The surface this nanobody covers is built mostly from loops, with short stretches of helix and strand, and it mixes hydrophobic side chains, charged groups and exposed backbone. It belongs to an enoyl-CoA hydratase/2-(1,2-epoxy-1,2-dihydrophenyl)acetyl-CoA isomerase from Bacillales.

Target sequence: MRVTDTLKVNYDLIEGIAVITLNSVETLNALDSELIYELNQVLDKIENDSKVKIVLVTGKGKAFSAGGNVKRMGDRTTLETIEIMSHATRVITRITEMKKVFISAVNGYAMGAGFSLALACDIIVAQKNAKFGLSFINVGLVPDCGLLHFLPKIVGPWKAKELIFSGAVITAEEAFQYRIVNRLVEENEALSEGLEFAKKLAVEPLQAMTLVKTIIESSKNLDIKGTMQYETLAQSVLQQTTDHKEGLQAFKEKRSPIFTGR

Starting nanobody: QVQLQESGGGLVQAGGSLRLSCTTSGFIISEIILSWFRQAPGEEREFVGAIDGDDDSAYYADSVKGRFTISRDNAKNTFYLQMNSLKTEDTAVYYCAAYVIPLLAGGDTAYWGQGTQVTVSS

Predicted starting complex, target first:
Amino acid sequence: MRVTDTLKVNYDLIEGIAVITLNSVETLNALDSELIYELNQVLDKIENDSKVKIVLVTGKGKAFSAGGNVKRMGDRTTLETIEIMSHATRVITRITEMKKVFISAVNGYAMGAGFSLALACDIIVAQKNAKFGLSFINVGLVPDCGLLHFLPKIVGPWKAKELIFSGAVITAEEAFQYRIVNRLVEENEALSEGLEFAKKLAVEPLQAMTLVKTIIESSKNLDIKGTMQYETLAQSVLQQTTDHKEGLQAFKEKRSPIFTGR
Amino acid sequence: QVQLQESGGGLVQAGGSLRLSCTTSGFIISEIILSWFRQAPGEEREFVGAIDGDDDSAYYADSVKGRFTISRDNAKNTFYLQMNSLKTEDTAVYYCAAYVIPLLAGGDTAYWGQGTQVTVSS
Repeated sequence: MRVTDTLKVNYDLIEGIAVITLNSVETLNALDSELIYELNQVLDKIENDSKVKIVLVTGKGKAFSAGGNVKRMGDRTTLETIEIMSHATRVITRITEMKKVFISAVNGYAMGAGFSLALACDIIVAQKNAKFGLSFINVGLVPDCGLLHFLPKIVGPWKAKELIFSGAVITAEEAFQYRIVNRLVEENEALSEGLEFAKKLAVEPLQAMTLVKTIIESSKNLDIKGTMQYETLAQSVLQQTTDHKEGLQAFKEKRSPIFTGR
Repeated sequence: QVQLQESGGGLVQAGGSLRLSCTTSGFIISEIILSWFRQAPGEEREFVGAIDGDDDSAYYADSVKGRFTISRDNAKNTFYLQMNSLKTEDTAVYYCAAYVIPLLAGGDTAYWGQGTQVTVSS
């Protein structure tokens, strides 16, 4: 345990963009208890901060995140494992459910639960040298932190099983071809291109964007009728916003709208 | 059985240069990330830089960026740390460590060398 005040998760607010940087370079940003604790603390700061428009998550060093810590697995009881994993899974559920748009800027290796963390974000920007790993089978484990929820919905259950059973490490280009990665960028450009894209989203009508995220996530547990009821109510609320009124006025005047999130 | 052995340490004057080697055995070189660390007496181990076994892209700590260069020779299973413009605060035991990419699903496991002493005199 470190006795110094060393941060494993850095947080910066840049022009309305909350930039979360995983900063445990010597562990390849492993999702150990200390990093997960700090990440939950940063999410606490972000969740109700109206200055935060978009959230960007990235890593420092050669990895986005190498995932869970294998060295600690052999000396834990079942109950201890459940407790530790509950904190990691809470990060995932908070990212998927928070009324903020999350972008992962994948700067390198996203392995195991680190891949799950990238998938929990709404949009994935990856640089060409990034790699995505499903090597859980190599230690006799299943994918965790939501990967079995996310990956089959993206690539189909048969492709997901192939990748998982083989312990695949896929390239950023393959991940882009499989529609896992939304944007493929040049080496060393994940953070800069992710930030540029986040700034582009930050001028959009944020209330509408967060409702789109919320409805998409909720629709997984709804039928089409339930989804359309949610859309109708969301639309009725949005039509009362200042941003909707600005959008209409800008359209009539053939100019770009100026949205304020209200 | 896997092994890492550092060599090339020694005494050097400030402003000088030194090249460290890390010879690997038992690894599939294209499947590792090779990192350099250093530890000064009474200090915690500090990250210096890292390179993949299958490309030349390297990442460096801010304290050494521009002065240190990591390279590799896959035919010799050897990685190098070229240290230029050395300062007295670079005095440390330097270690190489290897992370095996297929095993990264499990976290922070690295194989370590025994270290080599670098002493920078003023």

At the start, the binder's CDR2 meets the target's Lys62, Tyr109 and Lys131, its framework rests on Val25 and Glu26, and its CDR3 reaches Leu28, Asn69 and Asn138. Edited residues are always the binder's, and the partners they touch are the target's. All structures and effects here come from computation, not experiment.

The first variant makes Tyr99His and Ala105Val in CDR3. Tyr99 lies against Leu28 and hydrogen-bonds to the Glu26 backbone, while Ala105 only grazes Ala66, Gly68 and Val70. The predicted effect is positive, and this becomes the working design. His99 keeps only Leu28, but Val105 bonds backbone to backbone with Gly68 and contacts Val70, Ser135, Phe136 and Val139. The binder's Gly106 gains a backbone bond to Ala66. Valine plausibly fills space that alanine leaves empty, though neither edit is tested alone.

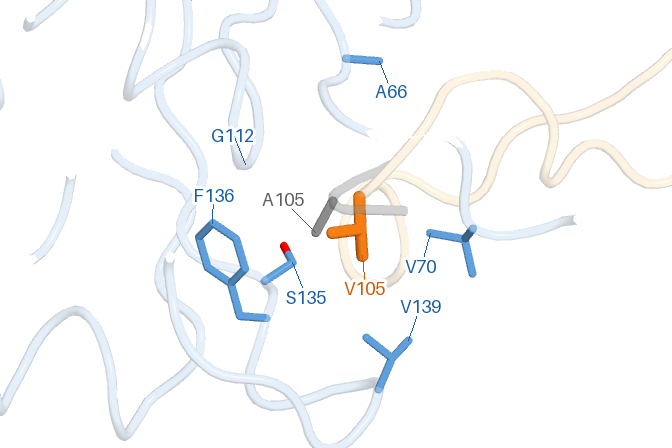
Ala105Val, with the old side chain gray, the new one orange, and target residues including Val70, Phe136 and Val139 blue. Only one of the repeated predictions is pictured each time, with dashes for its possible hydrogen bonds; some don't hold up in repeat predictions, and the text doesn't count them.

Next come Gly106Leu and Ala110Arg. Gly106 makes backbone hydrogen bonds with Ala66 and Gly68, and Ala110 has no steady partner. The predicted effect is negative, so both edits are dropped. Leu106 reaches Met73 and Val139, and Arg110 bonds to the Glu26 backbone. However, the glycine's bonds vanish and the binder's Val105 loses Gly68, Val70 and Val139, which may outweigh the gains.

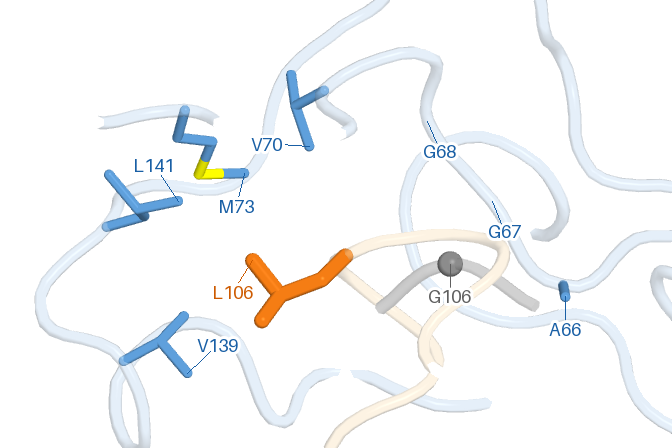
Gly106Leu beside the target's Ala66, Gly68, Met73 and Val139.

Ile33Leu, Leu104Trp and Gly106Ala alter the CDR1 contact with Tyr109, a leucine lying against Leu28 and Met111, and the same glycine. The predicted effect is strongly negative, and the working design stands. No reliable pose emerges, so crowding by tryptophan is only a guess.

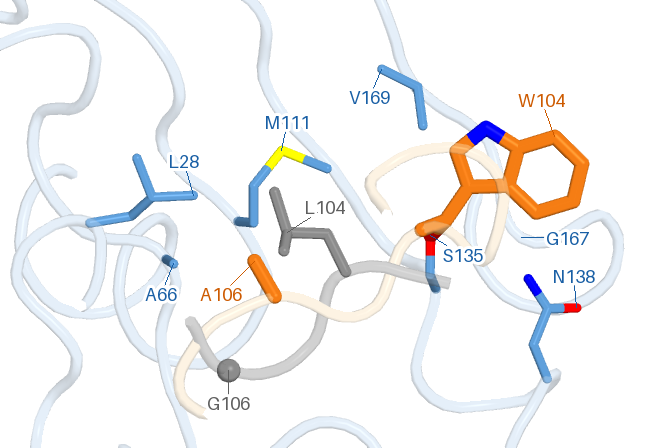
Leu104Trp and Gly106Ala with the target's Leu28, Ala66 and Met111.

His99Phe and Gly106Lys replace the histidine on Leu28 and the glycine bonded to Ala66 and Gly68. The pair has a strongly negative predicted effect and is discarded. The binder cannot be placed with confidence, though a charge near the target's Val70 and Val139 could be costly to bury.

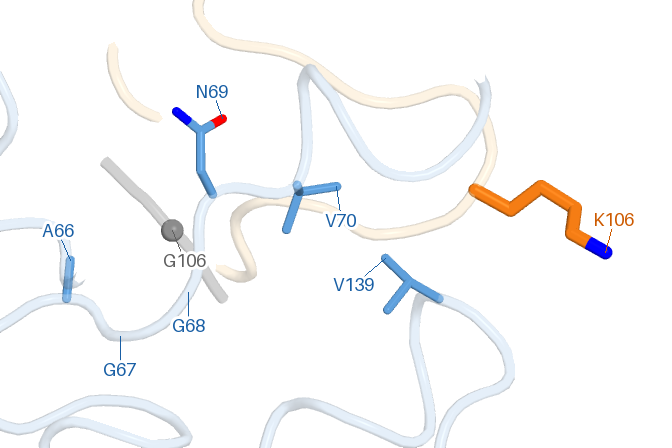
Gly106Lys, laid onto the earlier design's pose, near the target's Gly68, Val70 and Val139.

Ile33Val shortens the side chain on Tyr109, while Asp108Pro replaces a residue that hydrogen-bonds to Asn69 and touches Lys71. Again the predicted effect is strongly negative, with no dependable pose, and neither edit is kept. Proline cannot supply aspartate's polar contacts and restricts the backbone, which may contribute.

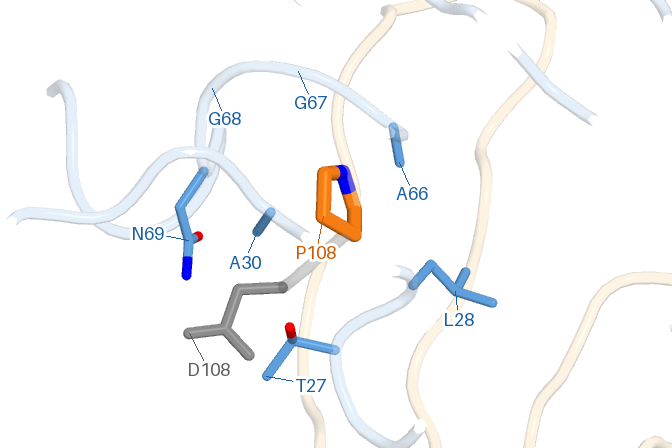
Asp108Pro with the target's Leu28, Gly68 and Asn69.

Gly106Phe and Thr109Leu change the backbone-bonded glycine and a threonine resting on Val70. Here the predicted effect is positive, and both enter the working design. Leu109 stays on Val70, while Phe106 spreads across Gly68, Asn69, Val70, Met73, Val139 and Leu141. The binder's Val105 gives up Val70, and its Gly107 holds backbone bonds to Ala66 and Gly68. The pair probably benefits from covering a hydrophobic patch while that target backbone stays satisfied.

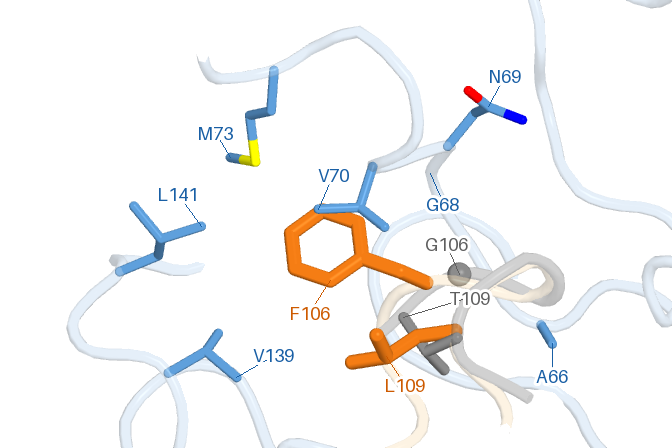
Gly106Phe and Thr109Leu with the target's Val70, Met73, Val139 and Leu141.

Phe106Gly and Gly107Phe swap the ring on that patch with the glycine bonded to Ala66 and Gly68. The swap has a negative predicted effect and is not adopted. Gly106 bonds to Ala66, Gly68 and Asn69, and Phe107 reaches Met73, Val139 and Leu141. The relocated ring misses Val70 and its neighbors, suggesting a less complete fit.

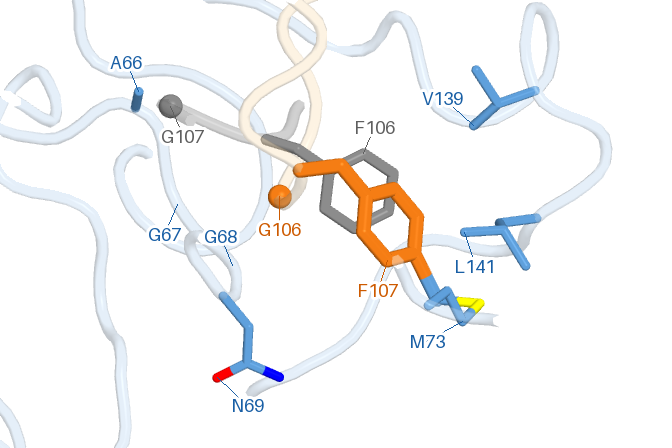
Phe106Gly and Gly107Phe with the target's Gly68, Met73, Val139 and Leu141.

Another variant combines Pro102Gln, Val105Tyr and Phe106Tyr. The Pro102 backbone bonds to Ser135 and Asn138, Val105 touches Gly68, Ser135, Phe136 and Val139, and Phe106 covers its patch. The predicted effect is negative, leaving the working design unchanged. Gln102 loses the hydrogen bonds, Tyr105 reaches Gly112 but loses Gly68 and Val139, and Tyr106 retains only Val70 and Val139. The larger, more polar side chains seem to unseat the loop.

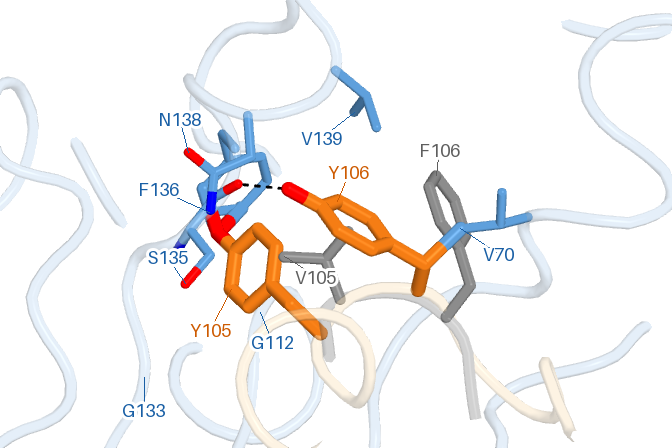
Val105Tyr and Phe106Tyr with the target's Val70, Gly112, Phe136 and Val139.

Pro102Leu and Phe106Val edit the proline bonded to Ser135 and Asn138 and the ring on the hydrophobic patch. Their predicted effect is negative, and they are set aside. Leu102 preserves the backbone bonds, but Val106 touches only Gly68, Val70 and Met73, and the binder's Ile101 loses Val169. Valine is probably too short to span the patch.

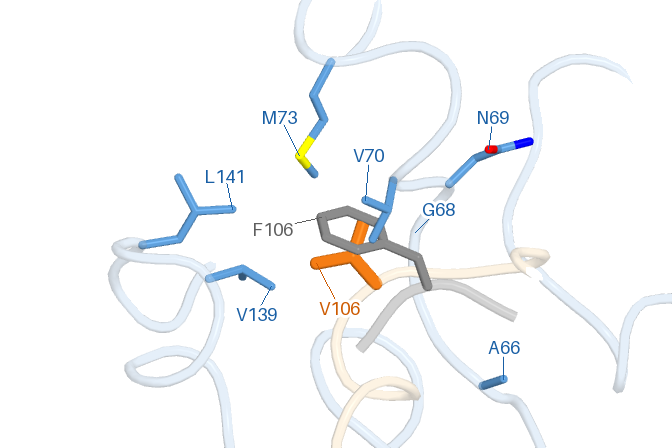
Phe106Val with the target's Val70, Met73, Val139 and Leu141.

Val105Ala and Phe106Gly restore starting residues where valine meets Phe136 and Val139 and the ring meets Met73 and Leu141. The predicted effect is negative, so valine and phenylalanine stay. Ala105 and Gly106 make only backbone bonds, to Gly68 and Ala66 respectively, and the binder's Gly107 loses its bond to Ala66. Backbone pairing apparently cannot replace the buried hydrophobic surface.

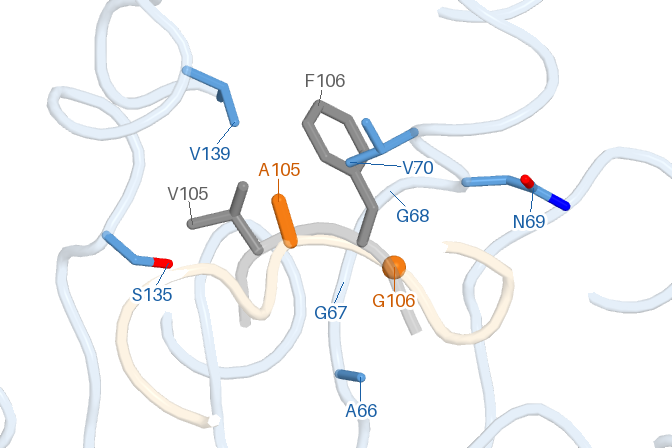
Val105Ala and Phe106Gly with the target's Ala66, Gly68, Val70 and Val139.

Ile33Leu and Gly107Asn alter the residue on Tyr109 and the glycine paired with Ala66 and Gly68. A strongly negative predicted effect rules this variant out. The binder shifts, neither new residue finds a lasting partner, and its Ser57 loses a backbone bond to Lys62. Position 107 may lack room for a side chain, or position 33 may need isoleucine's shape.

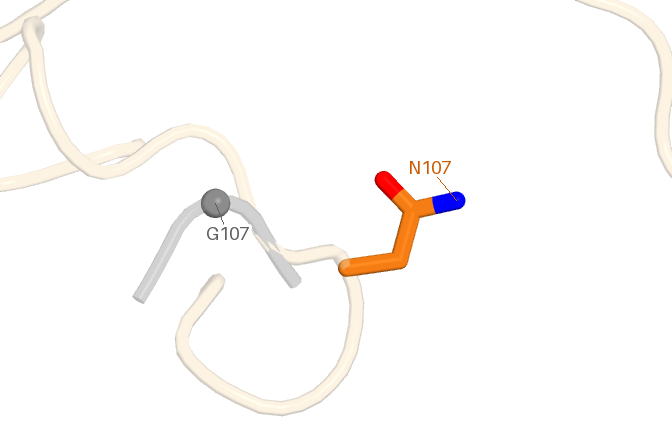
Gly107Asn, with the old binder laid onto the new pose and no target residue close enough to draw.

Asp56Gly in CDR2 comes with Pro102Thr and Ala110Arg. Of the old residues, only Pro102 has steady partners, Ser135 and Asn138. The predicted effect is positive, and all three join the working design. Thr102 keeps those backbone bonds, Arg110 bonds to the Glu26 backbone, and Gly56 makes no stable contact. The target's Lys62 loses its salt bridge to the binder's Asp52, and bonds to the side chain of the binder's Ser57 instead of its backbone. Arginine's added bond may help, but it also appeared in a negative variant, so credit remains uncertain.

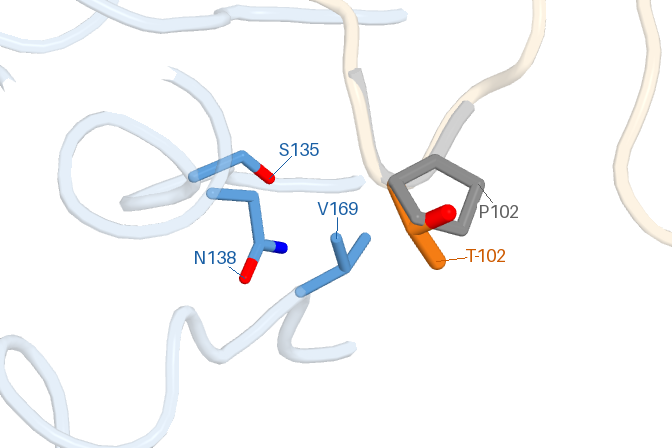
Pro102Thr with the target's Ser135, Asn138 and Val169.

His99Val and Ile101Glu replace the histidine on Leu28 and an isoleucine against Tyr109 and Val169. The predicted effect is strongly negative, and neither is retained. There is no trustworthy pose to inspect, but a carboxylate would likely suit those largely nonpolar partners poorly.

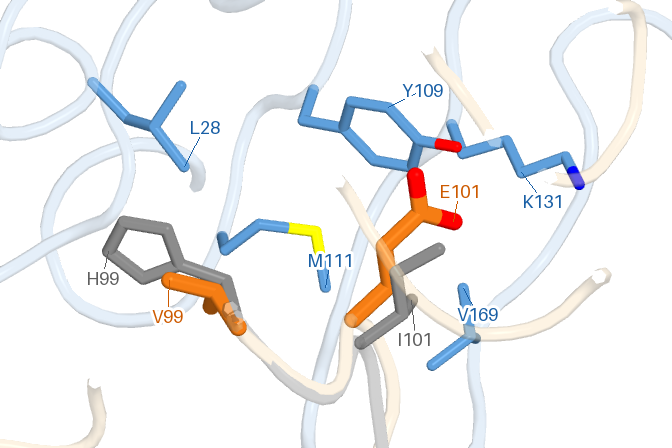
His99Val and Ile101Glu, laid onto the earlier design's pose, with the target's Leu28, Tyr109 and Val169.

Consider Asp108Ile with Arg110Ser. Asp108 now hydrogen-bonds to Asn69 and the backbone of Val70 and Lys71, and Arg110 to the Glu26 backbone. The working design stays, as the predicted effect is strongly negative. Ile108 settles against Thr27 and Leu28, Ser110 has no steady partner, and the binder's Leu109 loses Val70. Losing both polar anchors probably loosens this end of CDR3.

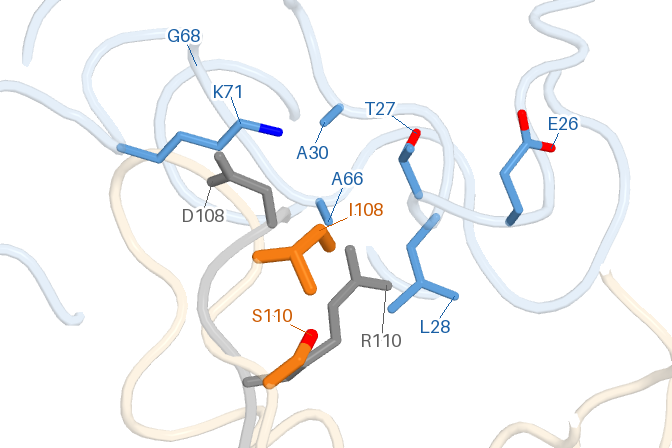
Asp108Ile and Arg110Ser with the target's Glu26, Thr27, Leu28 and Lys71.

Ile33Thr and Leu104Trp change two residues that share Leu28, with Ile33 also touching Tyr109, and Leu104 touching Ala66 and Met111. Their predicted effect is strongly negative, and both are dropped. No convincing pose results. Added polarity at 33 or bulk at 104 could disturb this hydrophobic cluster.

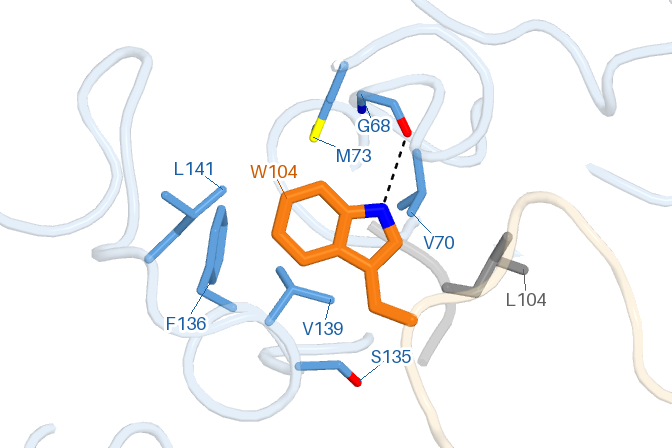
Leu104Trp with the target's Val70, Met73, Phe136 and Val139.

Asp55Asn, Thr102Gln and Asp108His replace an aspartate near the like-charged Glu187, the threonine bonded to Ser135 and Asn138, and the anchor on Asn69. The predicted effect is strongly negative, and none carries forward. Without a credible pose, contacts cannot explain this, although every variant that replaces Asp108 fares similarly.

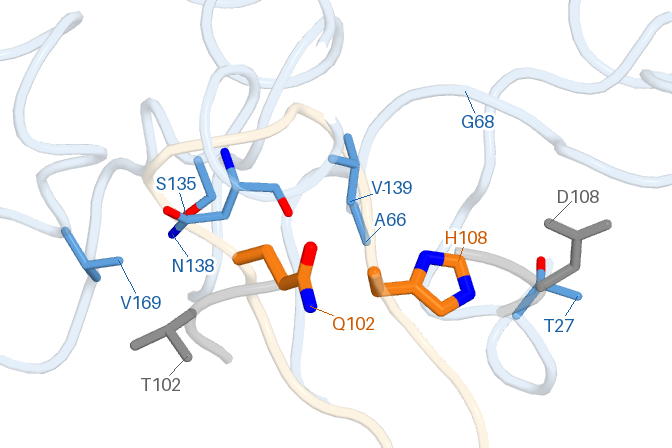
Asp108His and Thr102Gln, laid onto the earlier design's pose, with the target's Gly68, Ser135 and Asn138.

The best design overall carries Asp56Gly, Tyr99His, Pro102Thr, Ala105Val, Gly106Phe, Thr109Leu and Ala110Arg. Relative to the start, their combined predicted effect is strongly positive, and the interface is modelled with confidence.

Final nanobody: QVQLQESGGGLVQAGGSLRLSCTTSGFIISEIILSWFRQAPGEEREFVGAIDGDDGSAYYADSVKGRFTISRDNAKNTFYLQMNSLKTEDTAVYYCAAHVITLLVFGDLRYWGQGTQVTVSS

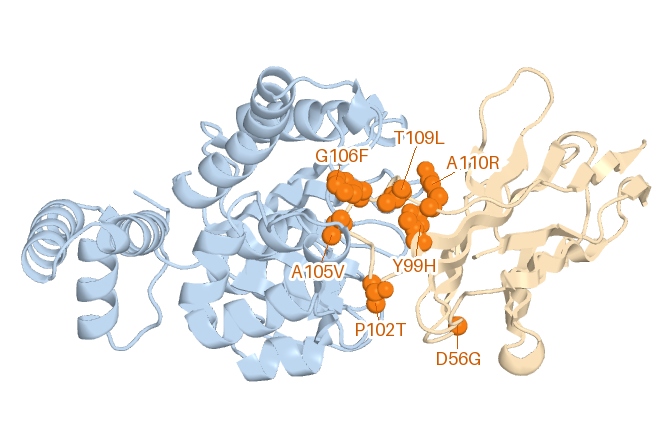
The whole final complex, with the target pale blue, the binder pale orange, and side chains that differ from the start as orange spheres.

Against this target, the predictions favor a CDR3 that combines hydrophobic packing with bonds to exposed backbone. Since edits always come in groups, each preference is an inference. Position 105 suits a compact hydrophobic residue such as valine, against the target's Phe136 and Val139. Position 106 suits phenylalanine, spanning Val70, Met73 and Leu141. Glycine at 107 pairs with Ala66 and Gly68, aspartate at 108 anchors to Asn69 through Lys71, and arginine at 110 can reach Glu26. Position 102 works through its backbone, with proline or threonine.

The predictions also favor keeping the binder's aliphatic Ile33, Ile101 and Leu104 over the target's Leu28, Tyr109, Met111 and Val169, with histidine at 99. They disfavor variants that put charge at 101 or 106, place large rings at 104 or 105, shrink or move the ring at 106, add a side chain at 107, or replace Ile33 or Asp108.